Fitting an antibody to a ribosomal subunit interface protein

The surface this antibody covers is a beta sheet and an adjoining helix on a ribosomal subunit interface protein from Planctomycetota. The sheet mixes charged and hydrophobic side chains, while the helix displays several arginines. All structures and effects described here come from computation rather than experiment.

Target sequence: MELHIQTRRVNLDEATRELVERRFMFALDQFDGFVMNVDVILEDVNGPRGGVDKHCRVLASLRGGKYVKIEDQDADLISVVNRAADRLSQVVARELDRKRDKKGAHSSGSFAEEQQPE

Starting antibody Fv: VH: EVQLVQSGPELKKPGASVKVSCKASGYTNPYLDTNWVRQAPGQGLEWMGWIDDEWGATTYADDFKGRFVFSLDTSVSTAYLQISSLKAEDTAVYYCERGDYYSNWGQGTLVTVSS VL: DIQVTQSPSSLSASVGDRVTITCITSTDVSSSLNWYQQKPGKVPKLLISGAKTLQPGVPSRFSGSGSGTDFTLTISSLQPEDVATYYCLQSLEFPYTFGQGTKVEIK

The two are predicted to dock like this:
Amino acid sequence: MELHIQTRRVNLDEATRELVERRFMFALDQFDGFVMNVDVILEDVNGPRGGVDKHCRVLASLRGGKYVKIEDQDADLISVVNRAADRLSQVVARELDRKRDKKGAHSSGSFAEEQQPE
Amino acid sequence: EVQLVQSGPELKKPGASVKVSCKASGYTNPYLDTNWVRQAPGQGLEWMGWIDDEWGATTYADDFKGRFVFSLDTSVSTAYLQISSLKAEDTAVYYCERGDYYSNWGQGTLVTVSS
Amino acid sequence: DIQVTQSPSSLSASVGDRVTITCITSTDVSSSLNWYQQKPGKVPKLLISGAKTLQPGVPSRFSGSGSGTDFTLTISSLQPEDVATYYCLQSLEFPYTFGQGTKVEIK
């Protein structure tokens, strides 16, 4: 898995950049070999309510050619990153389960902490 | 002012092709992340798919895989929807939508497919 | 694909009434659900993003609630300019899916 983080109109110090990298790596560690690339864009945007908002945009490419796109916004950078990473993990987990089901395998709990699709 | 301006209405025969344009203006960000949405007469909204210039990614909803092709021309800030082998059931208004900071919609393009 | 079931399909109410529209998703979409308004002859307009976040310029009589699979759009006091069809959209995962729409009329 390759992880690339870009910033637009924001400079992250090294400690914050490492924190963001750890959050995404932790969210996706259980999907080794399924997630090919993850591109993250973090930017400051003027919120519609007059504040400075942090925008997090994520595109993950999966084995088999599918994409997962997550977009989120929050006044707090760490909050937006945590929520985007959690959403990304949720969607990737479901896409992996769909691939296993389409191959005719019986559903299983072989991936830690994942539930069978409903 | 940020806006998406679509090409004008089209009247086509079955079997023909059409190319709808969606020109973005007033954006400070040059990239063209575009959703396409169909609305048949008297019907609801239907998400057709998405195309992104930043990463070169494209996704189509299942009903739109095949005859429907999204493309971009970044030199003129324009997204395109091409529909080949037109059928009567393709008669609809086709919207482009860009949802980065704001949800902005083009004015819609009516494509009528009639014998 | 995530199925999105919207109810009611249509309603007719008086000015000042409280109007409630619901969307049920076939799987957990967290808070990734948007509400759109389409007035007759107009293009759709985003009212609420992320289940609950009111967009700029949208009157405060509009509100959104819910997470997971059950979502509600509420108009606290219906006005004549609120005559429209309303759509929800799940935007957690591709393909994005709209509800079938709710047509709101003044009787």

Antibody residues are marked HC (heavy chain) or LC (light chain), unmarked residues belong to the target, and numbering is sequential along each chain. Each mutant is made from, and compared with, the incumbent, the best design so far.

Suppose HC Ala57Phe/LC Leu54Asp is introduced: what happens to binding? Prediction: it falls sharply. HC Ala57 rests against Tyr67 on the sheet, while LC Leu54 has no regular partner. The mutant cannot be placed reliably on the target, so there are no new contacts to show which change is responsible.

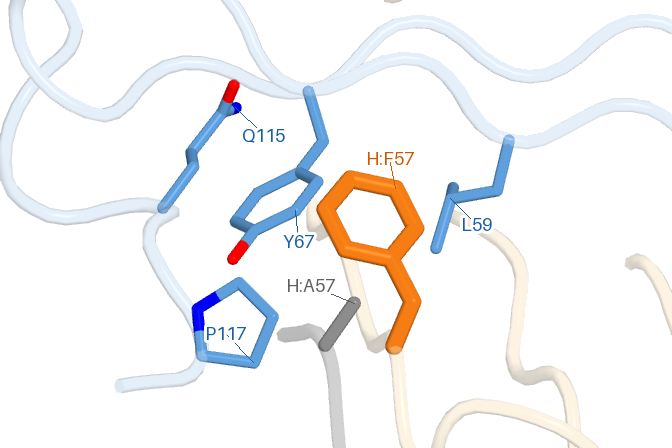
HC Ala57Phe with target Leu59 and Tyr67, the old side chain in gray, the new in orange and target residues in blue. Only one of the repeated predictions is pictured each time, with dashes for its possible hydrogen bonds; the text goes by what most predictions agree on, which may be fewer bonds.

Is LC Val29Phe/Ser32Tyr beneficial, detrimental or neutral? Prediction: strongly detrimental. LC Val29 makes no lasting contact, and LC Ser32 only grazes Arg87 on the helix. No dependable binding position emerges for the mutant. Two added rings may crowd this loop, CDR-L1.

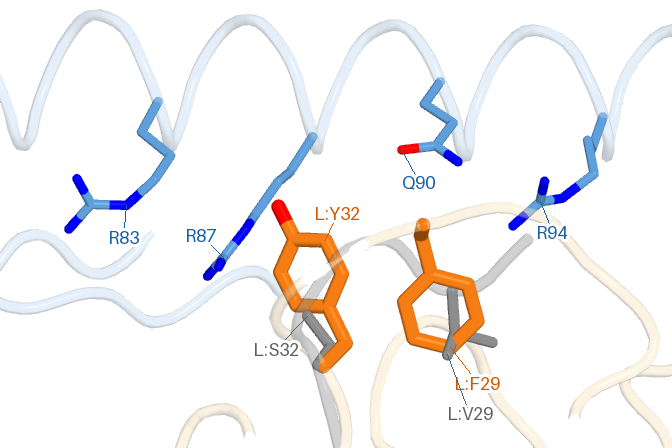
LC Val29Phe/Ser32Tyr overlaid on the earlier pose, with target Arg83, Arg87, Gln90 and Arg94.

Should LC Val29Ala/Ser30Asn enhance or reduce affinity? Prediction: enhance it. LC Ser30 merely brushes Arg87 and Gln90, whereas asparagine hydrogen-bonds to both and lies against Arg87. Its longer amide side chain probably suits this polar stretch of helix. LC Ala29, like the valine, has no steady partner, though it could help indirectly. Both changes are carried forward.

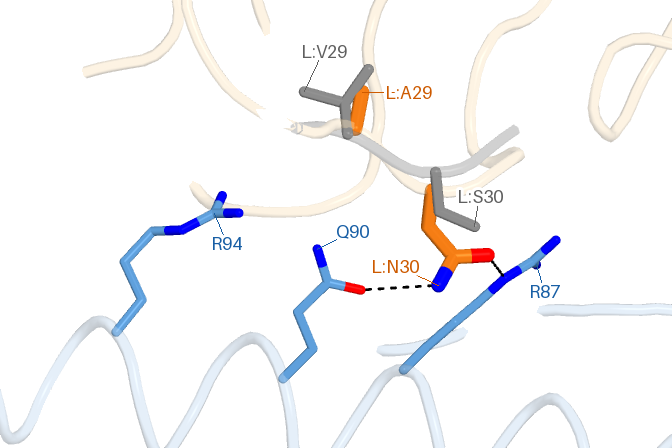
LC Val29Ala/Ser30Asn with target Arg87, Gln90 and Arg94.

Is HC Asp100Lys/LC Asp28Gln a stronger or weaker binder than the incumbent? Prediction: much weaker. HC Asp100 sits near the like-charged Glu71, so lysine looks attractive, but it finds no stable partner. LC Gln28 loses the backbone hydrogen bonds that aspartate made with Gln90 and Arg94, and the antibody shifts. Losing that hold on the helix may contribute.

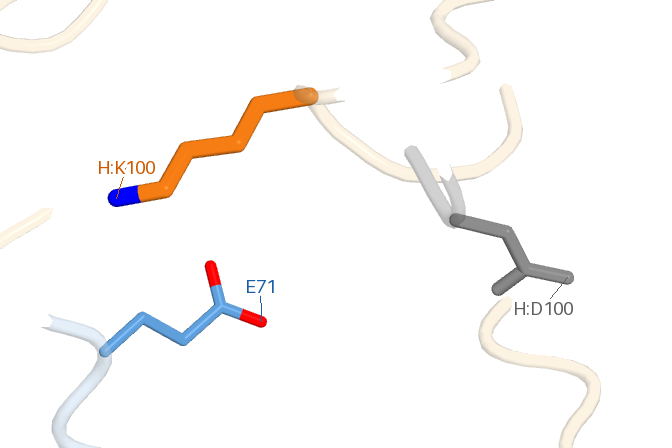
HC Asp100Lys with target Glu71, the old binder overlaid on the new pose.

How does HC Ala57Tyr/Gly99Ser/LC Tyr96Glu alter the interaction? Prediction: it is diminished. HC Tyr57 keeps the Tyr67 contact, reaches Leu59 and hydrogen-bonds to Asp39, while HC Ser99 stays as marginal as the glycine. LC Glu96 turns a faint contact with Lys69 into a salt bridge. However, the antibody moves and HC Asp33 loses its own bridge to Lys69, so the new pairing may simply replace an old one.

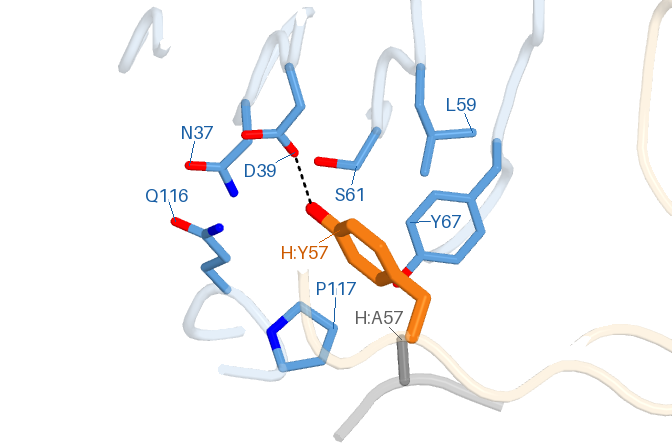
HC Ala57Tyr with target Asp39, Leu59 and Tyr67, the old binder overlaid on the new pose.

What happens to binding with HC Trp55Phe/LC Asn30Thr? Prediction: it drops steeply. HC Trp55 spreads over Asn37, Asp39, Leu59, Ala60, Ser61 and Tyr67. In a shifted pose, the smaller phenylalanine covers only Asp39, Ile41 and Leu59. LC Thr30 also gives up the hydrogen bonds to Arg87 and Gln90, so the grip probably loosens on both sheet and helix.

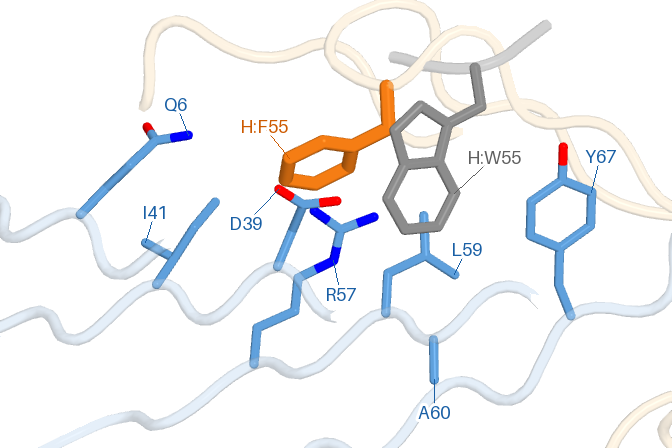
HC Trp55Phe with target Asp39, Ile41, Leu59 and Tyr67.

Which label fits HC Asp100Arg/LC Ser32Tyr: beneficial, detrimental or neutral? Prediction: highly detrimental. LC Tyr32 leans on Arg87, which serine hardly reached. HC Arg100, however, trades one repulsion for another, leaving Glu71 and landing near Arg8 and Arg57. The antibody is displaced, and HC Tyr31 loses Ile41 and Arg57. This part of the sheet may be too basic for another positive charge.

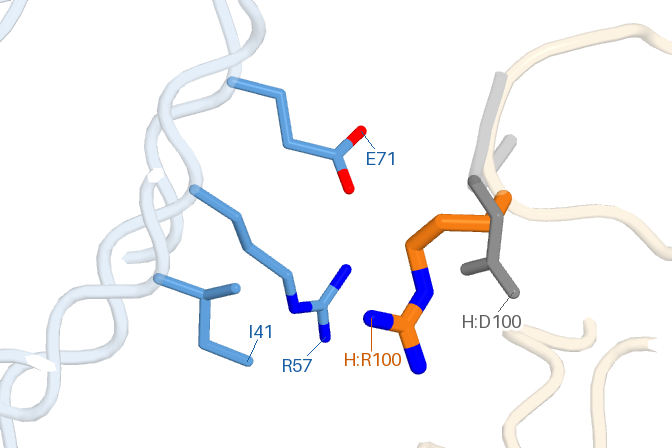
HC Asp100Arg with target Ile41, Arg57 and Glu71.

Is LC Asp28Gln/Leu92Lys expected to raise or lower affinity? Prediction: lower it greatly. In the incumbent, LC Asp28 makes backbone hydrogen bonds with Gln90 and Arg94, and LC Leu92 lies against Arg87 and Val91. The mutant has no trustworthy placement. Removing an acid and adding a base beside these arginines plausibly creates repulsion.

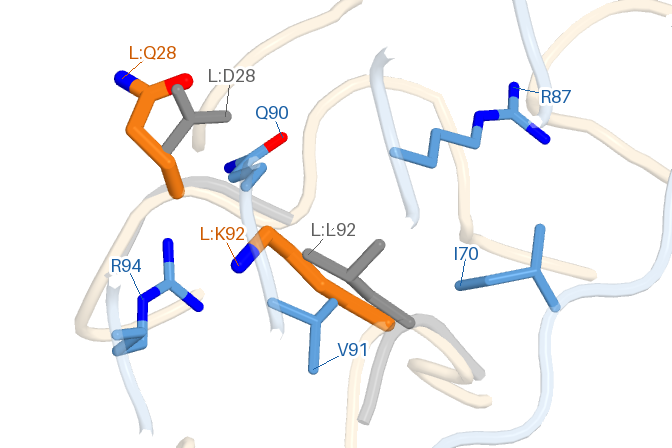
LC Asp28Gln/Leu92Lys overlaid on the earlier pose, with target Arg87, Gln90, Val91 and Arg94.

Does HC Trp50Gln/Trp55Asn bind more strongly or more weakly than the incumbent? Prediction: far more weakly. HC Trp50 covers Leu59 and Lys69, and HC Trp55 covers the neighbouring patch of sheet. With both replaced, no convincing complex is modelled. Small polar amides probably cannot bury the surface that these broad rings do.

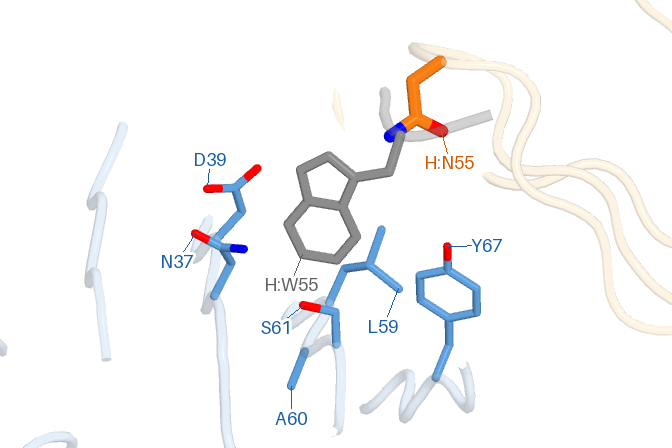
HC Trp55Asn overlaid on the earlier pose, with target Asn37, Asp39, Leu59 and Tyr67.

What does LC Ser31Ala/Pro56Ser do to the interaction? Prediction: it is greatly diminished. LC position 31 skims Arg87 before and after. LC Pro56 sits against Pro48 in a target loop, whereas serine only brushes Arg49. The antibody shifts, parting HC Trp50 from Leu59 and HC Tyr31 from Arg57. The small local differences do not readily explain so large an effect.

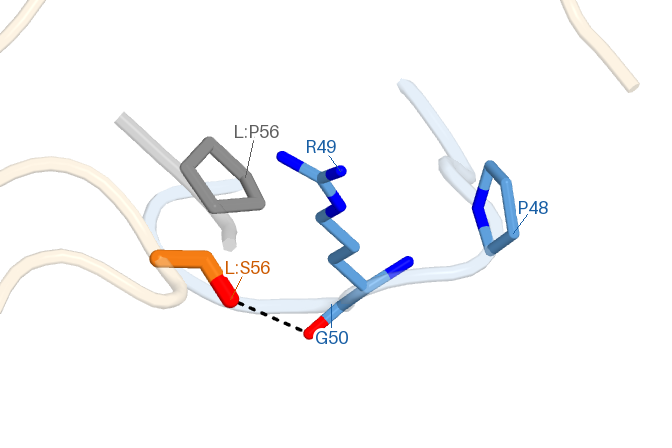
LC Pro56Ser with target Pro48, Arg49 and Gly50.

If HC Gly99Ile/LC Glu93Tyr is introduced, what happens to binding? Prediction: it decreases greatly. HC position 99 remains at the fringe of Arg57 and Glu71. LC Glu93 forms salt bridges with Arg94 and Arg98, despite the nearby Glu95. Tyrosine keeps Val91, reaches Lys66 and Val68 and hydrogen-bonds to Glu95, but forfeits both bridges. As the pose moves, HC Trp55 loses part of its patch, and these losses apparently outweigh the gains.

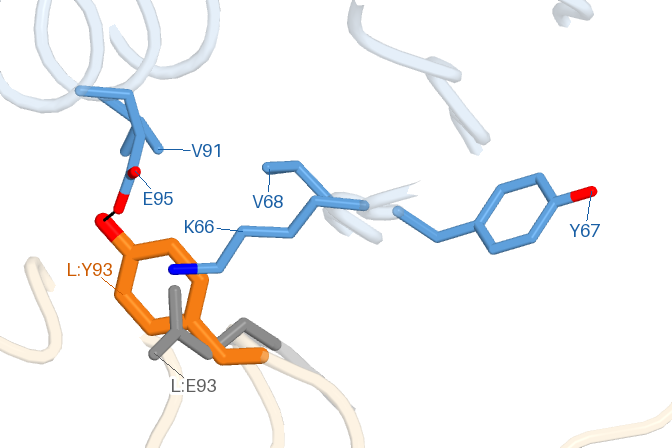
LC Glu93Tyr with target Lys66, Val68, Val91 and Glu95, the old binder overlaid on the new pose.

Would you call HC Trp50Met/LC Asn30Ser beneficial, detrimental or neutral? Prediction: severely detrimental. The changes remove the ring lying over Leu59 and Lys69 and the amide bonded to Arg87 and Gln90, and the mutant's position becomes uncertain. The starting design is well placed with LC Ser30, which suggests that flexible methionine is a poor substitute for HC Trp50.

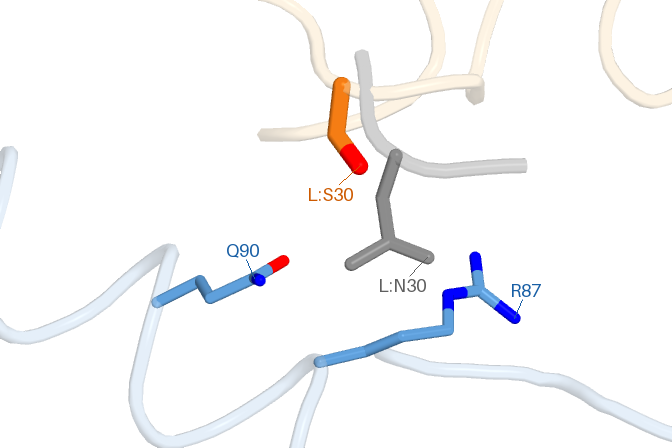
LC Asn30Ser with target Arg87 and Gln90.

Is HC Thr28Trp/Asn29Asp affinity-enhancing or affinity-reducing? Prediction: strongly reducing. HC Thr28 grazes Arg8, Arg9 and Glu43, and tryptophan finds no steady partner there. HC Asp29 converts simple contact with Arg8 into a salt bridge, yet HC Trp55 loses Asn37, Ala60 and Ser61. An exposed charge pair may be worth less than that packing.

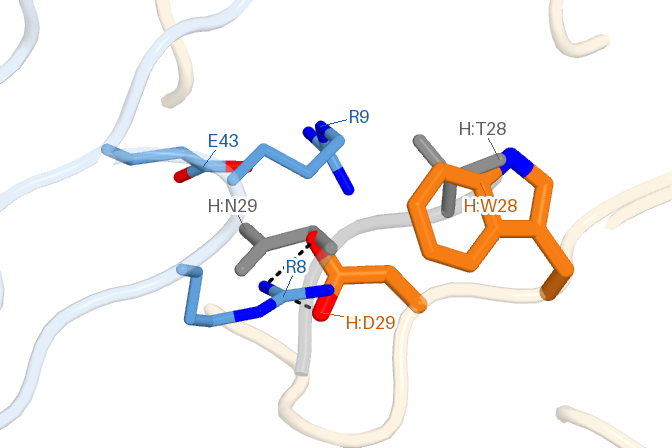
HC Thr28Trp/Asn29Asp with target Arg8, Arg9 and Glu43, the old binder overlaid on the new pose.

Is HC Gly99His/LC Glu93Gln stronger or weaker than the incumbent? Prediction: weaker. HC His99 only skims Glu71, adding little over glycine, and the pose shifts. LC Gln93 retains Val91 and hydrogen-bonds to Arg94, but a neutral amide cannot keep the salt bridges to Arg94 and Arg98. As with tyrosine here, the missing negative charge is a likely cost.

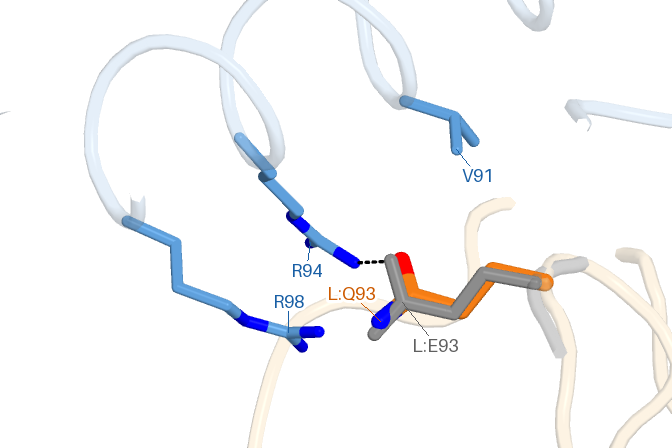
LC Glu93Gln with target Val91, Arg94 and Arg98.

How is the interaction affected by HC Thr28Ser/Tyr102Met/LC Leu92Gln? Prediction: it is enhanced. LC Gln92 keeps leucine's contact with Val91 and hydrogen-bonds to Arg87, seemingly suiting a spot that is part hydrophobic, part polar. HC Ser28 and HC Met102 shed only glancing contacts. HC Tyr101 moves from Glu43 and Val45 to Gln73, gaining a backbone hydrogen bond with Glu71. The credit cannot be divided, and all three changes are carried forward.

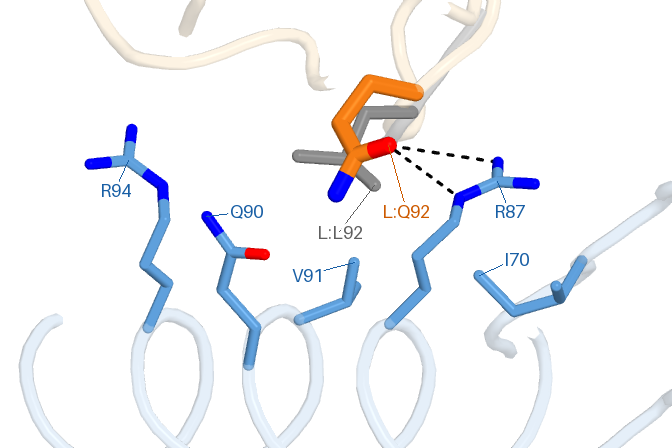
LC Leu92Gln with target Arg87, Gln90, Val91 and Arg94.

What becomes of binding with LC Asn30Thr/Gln92Leu? Prediction: it declines sharply. LC Asn30 lies against Arg87 and hydrogen-bonds to Gln90, but threonine holds neither. LC Leu92 keeps Val91 and loses the hydrogen bond to Arg87. Together the losses suggest that this part of the helix favors amides long enough to reach its polar groups.

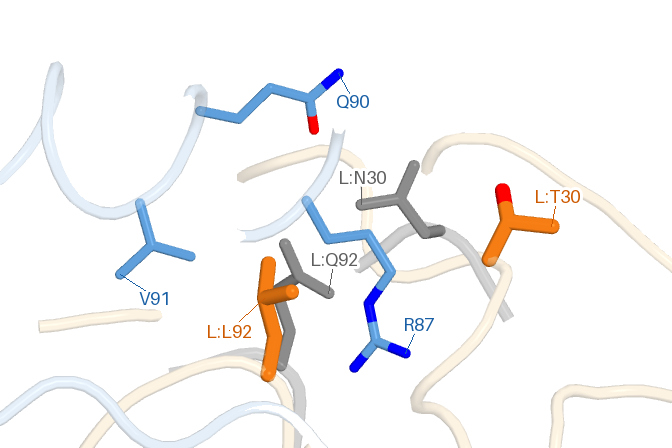
LC Asn30Thr/Gln92Leu with target Arg87, Gln90 and Val91.

Is HC Asp100Asn/Tyr101Leu best labelled beneficial, detrimental or neutral? Prediction: beneficial. HC Asp100 by now bridges to Arg57 but remains close to Glu71. Neutral asparagine drops both the attraction and the repulsion and settles against His55. HC Leu101 loses tyrosine's contacts with His55 and Asp72 while keeping Glu71, its backbone hydrogen bond included, and Gln73. A site between opposite charges may prefer neutrality, though either change could be responsible. Both are kept.

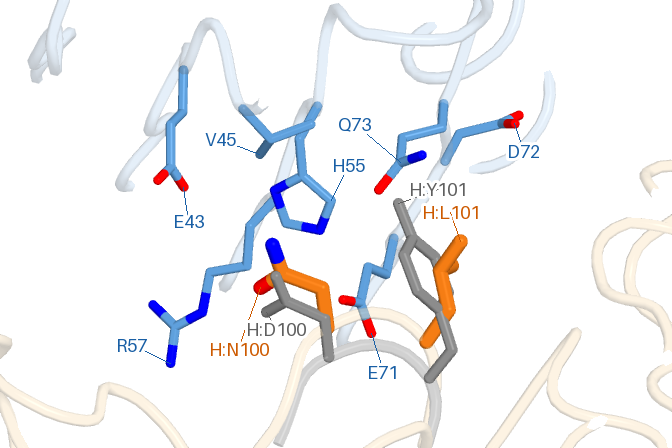
HC Asp100Asn/Tyr101Leu with target His55, Arg57, Glu71 and Gln73.

This mutant is the best design overall, with a confidently modelled interface and much stronger predicted binding than the start. It carries HC Thr28Ser/Asp100Asn/Tyr101Leu/Tyr102Met and LC Val29Ala/Ser30Asn/Leu92Gln.

Final antibody Fv: VH: EVQLVQSGPELKKPGASVKVSCKASGYSNPYLDTNWVRQAPGQGLEWMGWIDDEWGATTYADDFKGRFVFSLDTSVSTAYLQISSLKAEDTAVYYCERGNLMSNWGQGTLVTVSS VL: DIQVTQSPSSLSASVGDRVTITCITSTDANSSLNWYQQKPGKVPKLLISGAKTLQPGVPSRFSGSGSGTDFTLTISSLQPEDVATYYCLQSQEFPYTFGQGTKVEIK

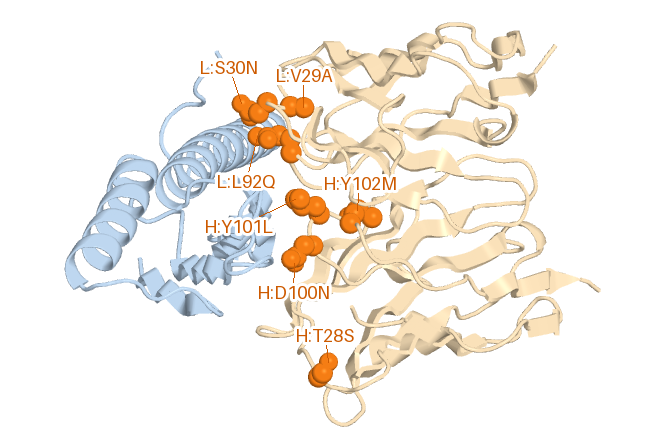
The whole final complex, with the target in pale blue, the binder in pale orange and side chains differing from the start as orange spheres.

What does this target want? Every mutant combines changes, so preferences at single positions are inferences. On the sheet, the predictions favor broad aromatic cover of Leu59 and Tyr67 by HC Trp50 and HC Trp55, with HC Asp33 and HC Asp52 pairing with Arg57, and HC Asp33 also with Lys69. Near His55, Glu71 and Gln73, they favor a neutral amide at HC 100 beside leucine at HC 101.

On the helix, they favor amides at LC 30 and LC 92 for Gln90 and Arg87, aspartate at LC 28, and glutamate at LC 93 to lie on Val91 and pair with Arg94 and Arg98. They disfavor smaller replacements for the two tryptophans, positive charge at HC 100 or LC 92, extra bulk in CDR-L1, and new contacts that come at the expense of the established ones.